Mutating a minibinder against a Bacillaceae S-layer homology domain-containing protein

Target sequence: MLEGKVDPTQEKFPFNDVPVGYEWAKTYIQELVDKGMTTGVTQTKFHPSKSVTRGQFVTMIGRALHLEEHTYQATFKDVKKGEYYTPYILKAAEIGLVKGNHGAFQPHQPISREQMALIITRLYEHLNIQAPTGNYQSFKDYENISPYAREAVGTLKELGVITGKANGEFAPRQHLTRAQSAKVLIESLQHIK

Starting binder: MSEAERMLRFFERMLRRARSESEREEYREIIRGIEEFIRIGFSEKELERLREVIRKKYGPYPA

In silico complex, binder last:
């Protein structure tokens, strides 16, 4: 339930680049804004069709749940003090939501659908939320899902956070768009309470 | 053919008939959004919302 205090930007959709084809995403994008999870790429641009980055995704989670570490540590060689995502990446690493590769986090890399599933499932584990076992094999491309992500993909399918593509595929390495991230994050947060 | 696929076909026709680059860019973005809608799965309420906005701005599309 959103706080009832009136904010003119919260009463009016703030972005002018979400065309009618993305109308399905407007409610989710508004929720991201209302929860302080994003301020857009600019005050008036959201970029709904652009890939969401790993740094952006983790930042939105951290803002929503106040998962932040403001004491800088050089945990990753490519995550610098003073960047907007740094407190959220550091906390996410501390509590096990994300892992680096050879000391790098790659905050600007687009996030894949299976990476998204892993992060959300690890968030549920951190919060001691019982997550159901789901059937990742119901996706016809299930063999393409990395073995370590299969359980996470099945869980999100069972929870209805991911329903898969119309062609029956999950597409584990496809990049998540910013519009899709809004839907996934808002729906995922509904299972936390 | 699903309603969302009919919406997609409608805007594909509009794109082919567009006379300005501004109109073409608008239709391309609409098509991309509907493609995402179809591919990620949607609720009936989300479909109703999309239907209403499209009908208001572009009129009815073929069944």
């Amino acid at each position: 339930m959103l706080e009832g205090k009136v904010d003119p930007t919260q009463e009016k959709f703030p972005f002018n680049d979400v065309p009618v084809g993305y109308e399905w995403a407007k409610t989710y994008i508004q929720e991201l804004v209302d929860k302080g999870m994003t301020t857009g790429v600019t005050q008036t641009k959201f970029h709904p069709s652009k890939s969401v980055t790993r740094g952006q995704f983790v930042t939105m989670i951290g803002r929503a749940l106040h998962l932040e570490e403001h004491t800088y540590q050089a945990t990753f060689k490519d995550v610098k003090k003073g960047e907007y995502y740094t407190p959220y990446i550091l906390k996410a690493a501390e509590i096990g939501l994300v892992k680096g590769n050879h000391g790098a986090f790659q905050p600007h890399q687009p996030i894949s659908r299976e990476q998204m599933a892993l992060i959300i499932t690890r968030l549920y584990e951190h919060l001691n939320i019982q997550a159901p076992t789901g059937n990742y094999q119901s996706f016809k491309d299930y063999e393409n899902i990395s073995p370590y992500a299969r359980e996470a993909v099945g869980t999100l399918k069972e929870l209805g956070v991911i329903t898969g593509k119309a062609n029956g595929e999950f597409a584990p390495r496809q990049h998540l768009t910013r519009a899709q991230s809004a839907k996934v994050l808002i729906e995922s947060l509904q299972h936390i309470k | 053919m699903s309603e969302a696929e009919r919406m997609l076909r409608f805007f594909e026709r509009m794109l082919r008939r567009a006379r300005s680059e501004s109109e073409r860019e608008e239709y391309r973005e609409i098509i991309r959004g509907i493609e995402e809608f179809i591919r990620i799965g949607f609720s009936e309420k989300e479909l109703e919302r999309l239907r209403e906005v499209i009908r208001k701005k572009y009129g009815p599309y073929p069944a």

Nothing here is measured in a lab: the structures and the effects of the mutations are all computed predictions.

1. I40V and E46Q leave predicted affinity about the same, so the starting binder stays. The smaller Val40 still packs against target Gln180 and Lys183 but no longer reaches Trp24. Gln46 gives up a hydrogen bond to target Tyr28 and a salt bridge with Lys183. It also removes a negative charge near target Glu187, which may offset those losses.

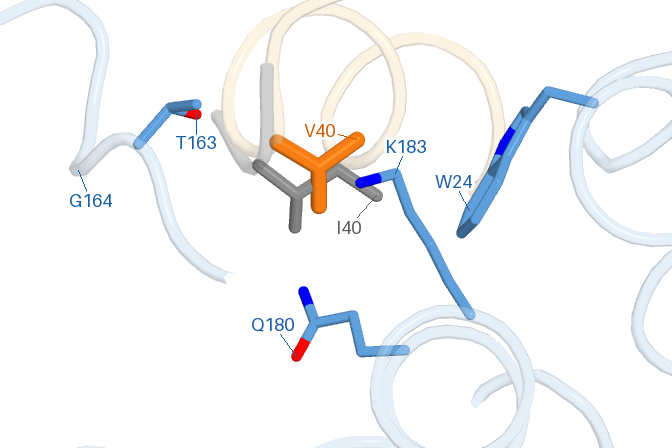
I40V near target Trp24, Gln180 and Lys183, with the old side chain in gray, the new one in orange and target residues in blue. Here and below, any dashes link polar atoms that lie close in one sampled model; the text counts only contacts that most of the models share.

2. With E36A, F37M and V53A, predicted affinity is much higher, and this becomes the best design so far. Glu36 lay against target Tyr22 and Thr177 and hydrogen-bonded to Gln180. Ala36 instead packs on Trp24 and Gln180, with a backbone hydrogen bond to the latter. Met37 takes over the contact with target Trp24, while Ala53 keeps Glu23 and loses Val20. Smaller side chains may let the helices settle closer, though no single mutation can be credited.

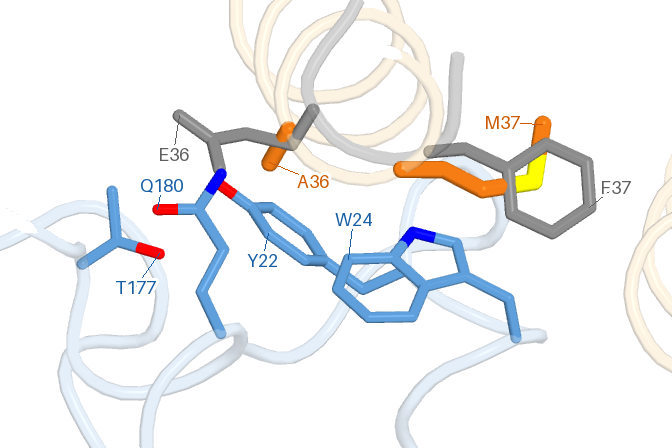
E36A and F37M beside target Tyr22, Trp24, Thr177 and Gln180.

3. The predicted effect of I30L with M37L is strongly negative, and both are dropped. Leu30 keeps target Val20 but loses Gly21, and Leu37 still touches Trp24. Elsewhere, binder Ile34 loses its backbone hydrogen bond to Gly21, and Ala36 and Ile40 come off Trp24. These conservative swaps seem to disturb how the whole helix sits.

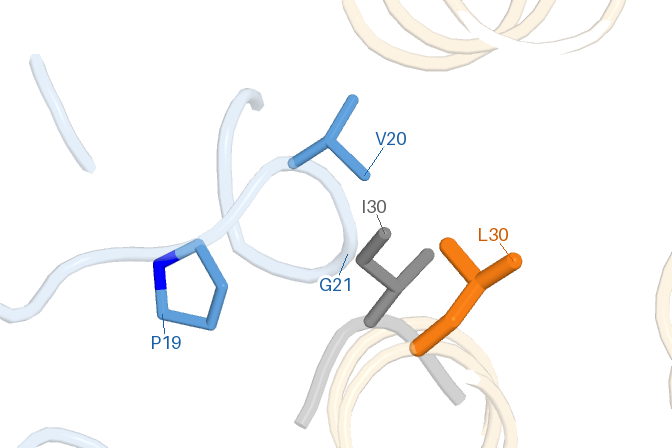
I30L next to target Pro19, Val20 and Gly21.

4. Combining I40L, R49H and I54L gives much lower predicted affinity, so none is kept. Leu40 trades target Trp24 and Leu176 for Ile162 and Val184. His49 makes little contact, like the arginine before it, and Leu54 now packs on target Val20. The backbone bond from binder Ile34 to target Gly21 disappears again, hinting that it matters more than the added packing.

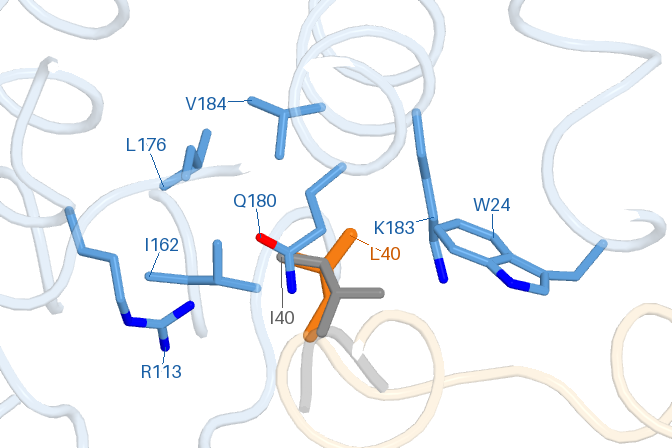
I40L among target Trp24, Ile162, Leu176, Gln180, Lys183 and Val184.

5. I30Q plus R32K has a neutral predicted effect, and the best design so far stands. Where Ile30 packed on target Val20 and Gly21, Gln30 hydrogen-bonds to their backbone, so this exposed loop appears to accept a polar partner too. Lys32, like Arg32, only grazes target Tyr22 and Ser49.

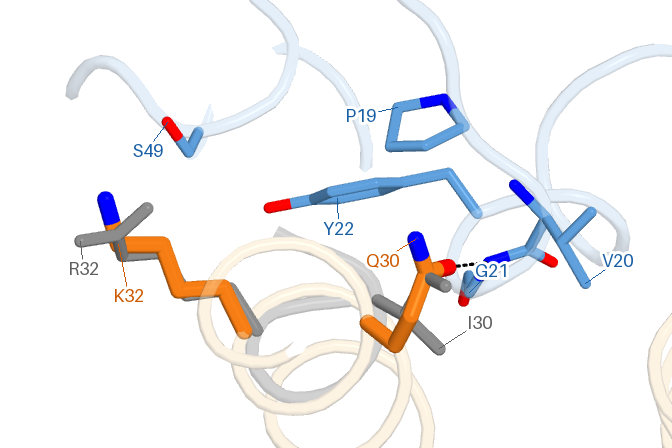
I30Q and R32K with target Val20, Gly21, Tyr22 and Ser49.

6. Pairing R32K with E46D raises predicted affinity, and both carry forward. Lys32 remains peripheral. Asp46 does what Glu46 did, packing on and hydrogen-bonding to target Tyr28 and forming a salt bridge with Lys183, still close to Glu187. Binder Arg49 gains packing on target Thr27. Since R32K was part of a neutral pair in design 5, the shorter acid is the likelier cause, though the contacts barely distinguish it.

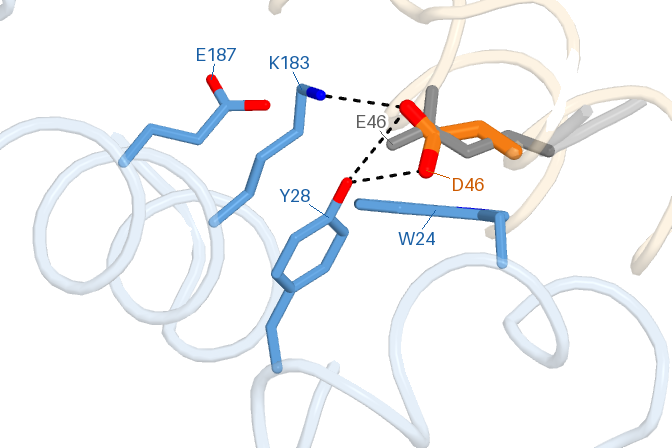
E46D near target Trp24, Tyr28, Lys183 and Glu187.

7. For D46E and A53V, the predicted effect is negative, so Asp46 and Ala53 stay. Glu46 has the same partners as the aspartate, and Val53 adds target Val20 to its contact with Glu23. However, binder Ile30 loses Val20, Ile40 loses Lys183 and Arg49 loses Thr27. The extra bulk on the third helix may nudge neighboring residues away from the target.

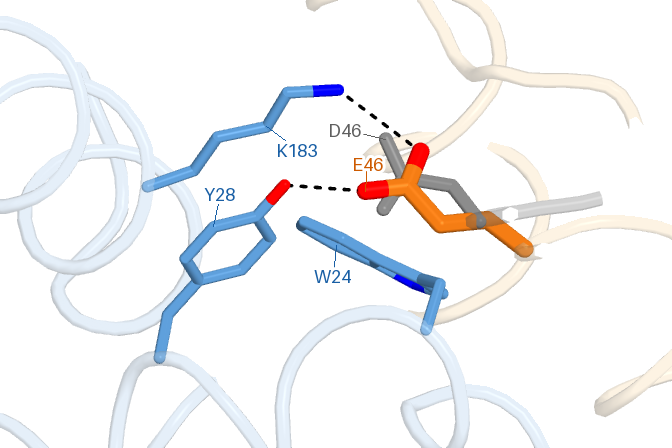
D46E alongside target Trp24, Tyr28 and Lys183.

8. M37Q, I40R and F42R together send predicted affinity far lower and are discarded. No reliable complex is modelled, so there are no new contacts to read. In the best design so far, Met37 and Ile40 both cover target Trp24, while Phe42 only brushes Lys183. Polar replacements plausibly spoil that hydrophobic cover, and Arg40 would bring a positive charge toward target Arg113 and Lys183.

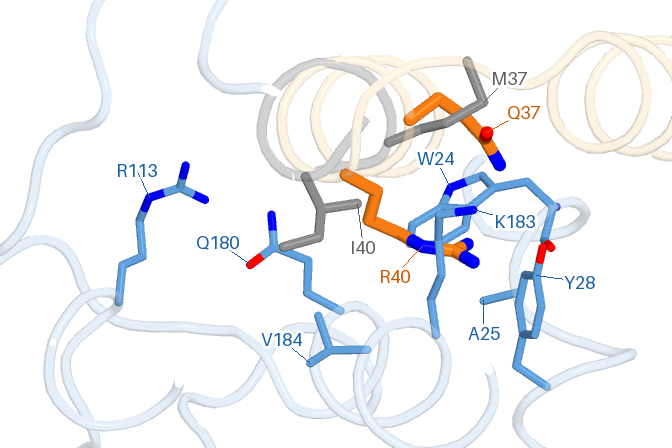
I40R and M37Q, with the variant laid onto the earlier design's pose, near target Trp24, Arg113, Gln180 and Lys183.

9. I40Y with D46W has a large negative predicted effect, and neither is retained. Ile40 sat among target Trp24, Ile162, Gln180, Lys183 and Val184. Tyr40 keeps only Gln180 of these, packing also on Arg113 and Lys165 and hydrogen-bonding to Gln174. Trp46 lies on target Trp24 and Tyr28 without the aspartate's hydrogen bond or salt bridge, and binder Ala36 loses Gln180. The big rings appear to force a different pose.

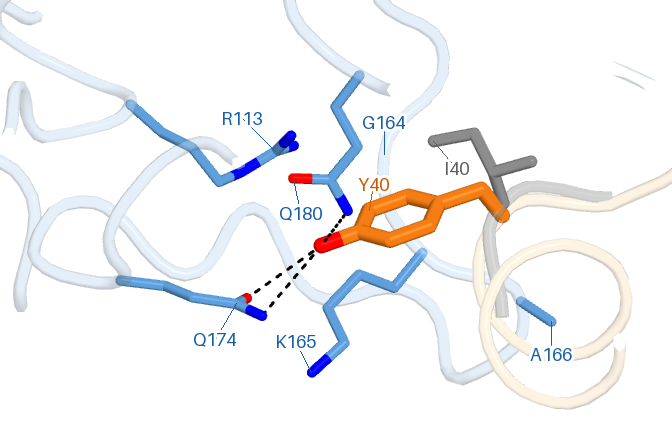
I40Y, with the old binder laid onto the new pose, near target Arg113, Lys165, Gln174 and Gln180.

10. Predicted affinity is much lower with E29H and A36I, leaving the best design so far unchanged. Glu29 had packed on target Pro19, and Ala36 was close enough to Gln180 for a backbone hydrogen bond. The variant has no trustworthy pose. A branched isoleucine may not fit that tight spot, but His29 could share the blame.

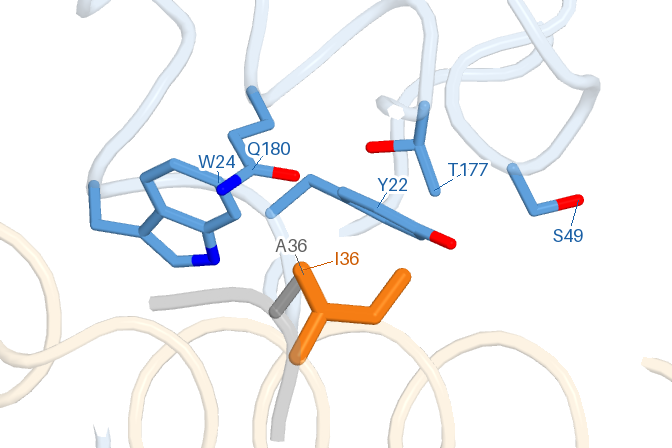
A36I surrounded by target Tyr22, Trp24, Ser49, Thr177 and Gln180.

11. I30T and F42Y have a positive predicted effect, making this the best design so far. Thr30 packs on target Val20 and Gly21 just as isoleucine did, and Tyr42, like phenylalanine, hardly reaches Lys183. A small polar side chain may suit the exposed target loop, but the contacts do not explain the gain or show which mutation provides it.

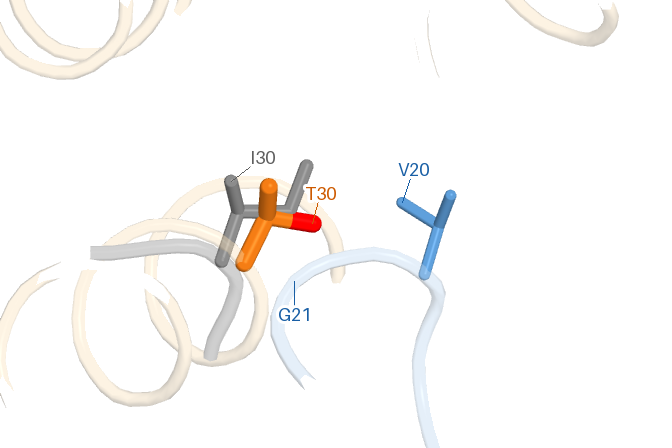
I30T against target Val20 and Gly21.

12. With I40M and L50F, predicted affinity falls sharply, and both are set aside. Ile40 had packed on target Trp24, Gln180, Lys183 and Val184, and Leu50 on Gly21. The variant cannot be placed with confidence. Both replacements are hydrophobic, so the trouble may be shape, with a long methionine and a wide ring in closely packed positions.

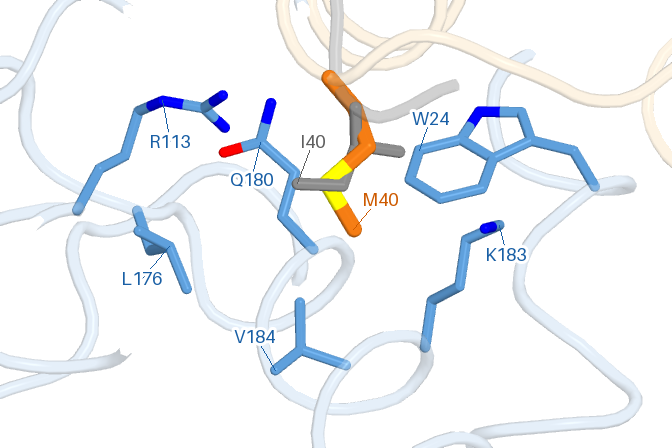
I40M near target Trp24, Gln180, Lys183 and Val184.

13. M37F and R39D lower predicted affinity and are not carried forward. Phe37 packs on target Trp24 as methionine did. Arg39 made little contact, whereas Asp39 forms salt bridges with target Arg113 and Lys165 and hydrogen bonds to Gln174 and Gln180. Meanwhile, binder Asp46 loses its salt bridge with Lys183. The new polar contacts may not repay the cost of shedding water, or the phenylalanine may mask a benefit.

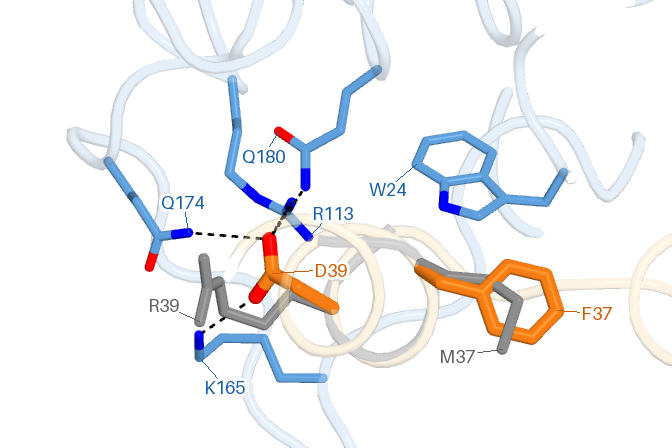
R39D and M37F with target Trp24, Arg113, Lys165, Gln174 and Gln180.

14. The predicted effect of T30V, I40Q and L50N is strongly negative, so the best design so far holds. Val30 loses target Val20 and only skims Gly21. Gln40 keeps Gln180 but leaves Trp24, Lys183 and Val184. Asn50 replaces leucine's packing on target Gly21 with hydrogen bonds to the backbone of Gly21, Glu23 and Trp24, and packs on Trp24. These bonds apparently cannot make up for the lost hydrophobic contact.

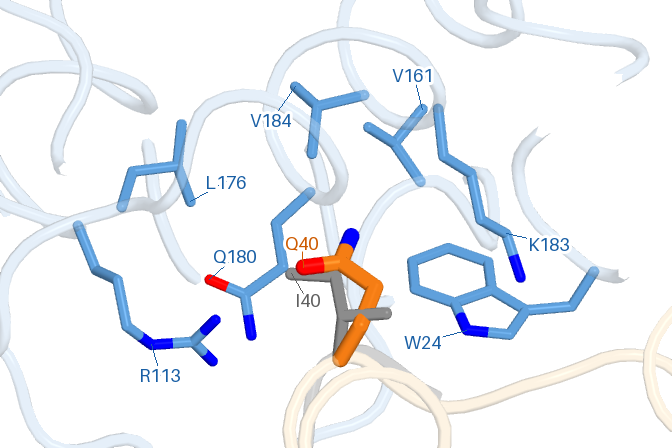
I40Q among target Trp24, Gln180, Lys183 and Val184.

15. I34Q with G41N gives much lower predicted affinity, and both are dropped. No dependable pose emerges. Ile34 had bonded to target Gly21 through its backbone, and Gly41 lay in a binder loop, just grazing target Thr163 and Lys183. Glutamine could in principle keep that bond, so the cause may be weaker packing within the binder or a loop that needs glycine.

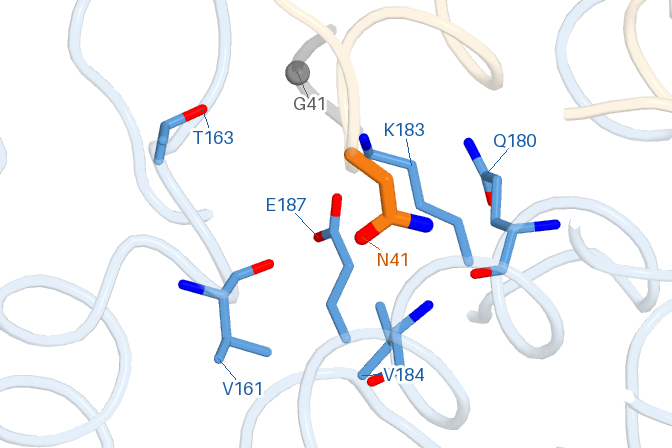
G41N, with the variant laid onto the earlier design's pose, near target Thr163, Lys183 and Glu187.

The best overall is design 11, which carries I30T, R32K, E36A, F37M, F42Y, E46D and V53A. Its interface is modelled with confidence, and its predicted affinity is much higher than that of the starting binder.

Final binder: MSEAERMLRFFERMLRRARSESEREEYRETIKGIEAMIRIGYSEKDLERLREAIRKKYGPYPA

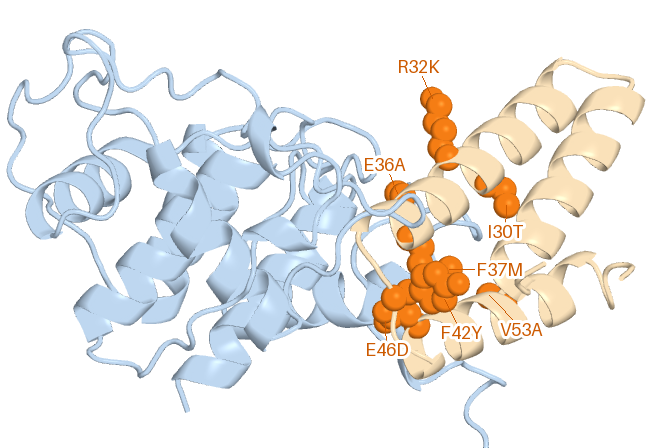
The final complex, with the target in pale blue, the binder in pale orange and side chains that differ from the start as orange spheres.

The predictions favor a binder that lies close against target Trp24, the Pro19 to Gly21 loop and the helix bearing Gln180, Lys183 and Val184. On the binder's second helix, that means a compact, branched hydrophobe at position 40, preferably isoleucine, with methionine at 37 and alanine at 36. Backbone hydrogen bonds from Gly33, Ile34 and Ala36 to target Trp24, Gly21 and Gln180 accompany this fit. Position 30 tolerates polarity, with threonine in the best design. On the third helix, the predictions favor a short acid at 46 facing target Tyr28 and Lys183, leucine at 50 and alanine at 53.

They disfavor designs with added bulk at 36, 46, 50 or 53, long, aromatic or polar side chains at 40, or changes to Ile34 and Gly41 together. Extra hydrogen bonds and salt bridges do not by themselves mean higher predicted affinity. Every design changes several residues at once, so each of these preferences is an inference from combinations.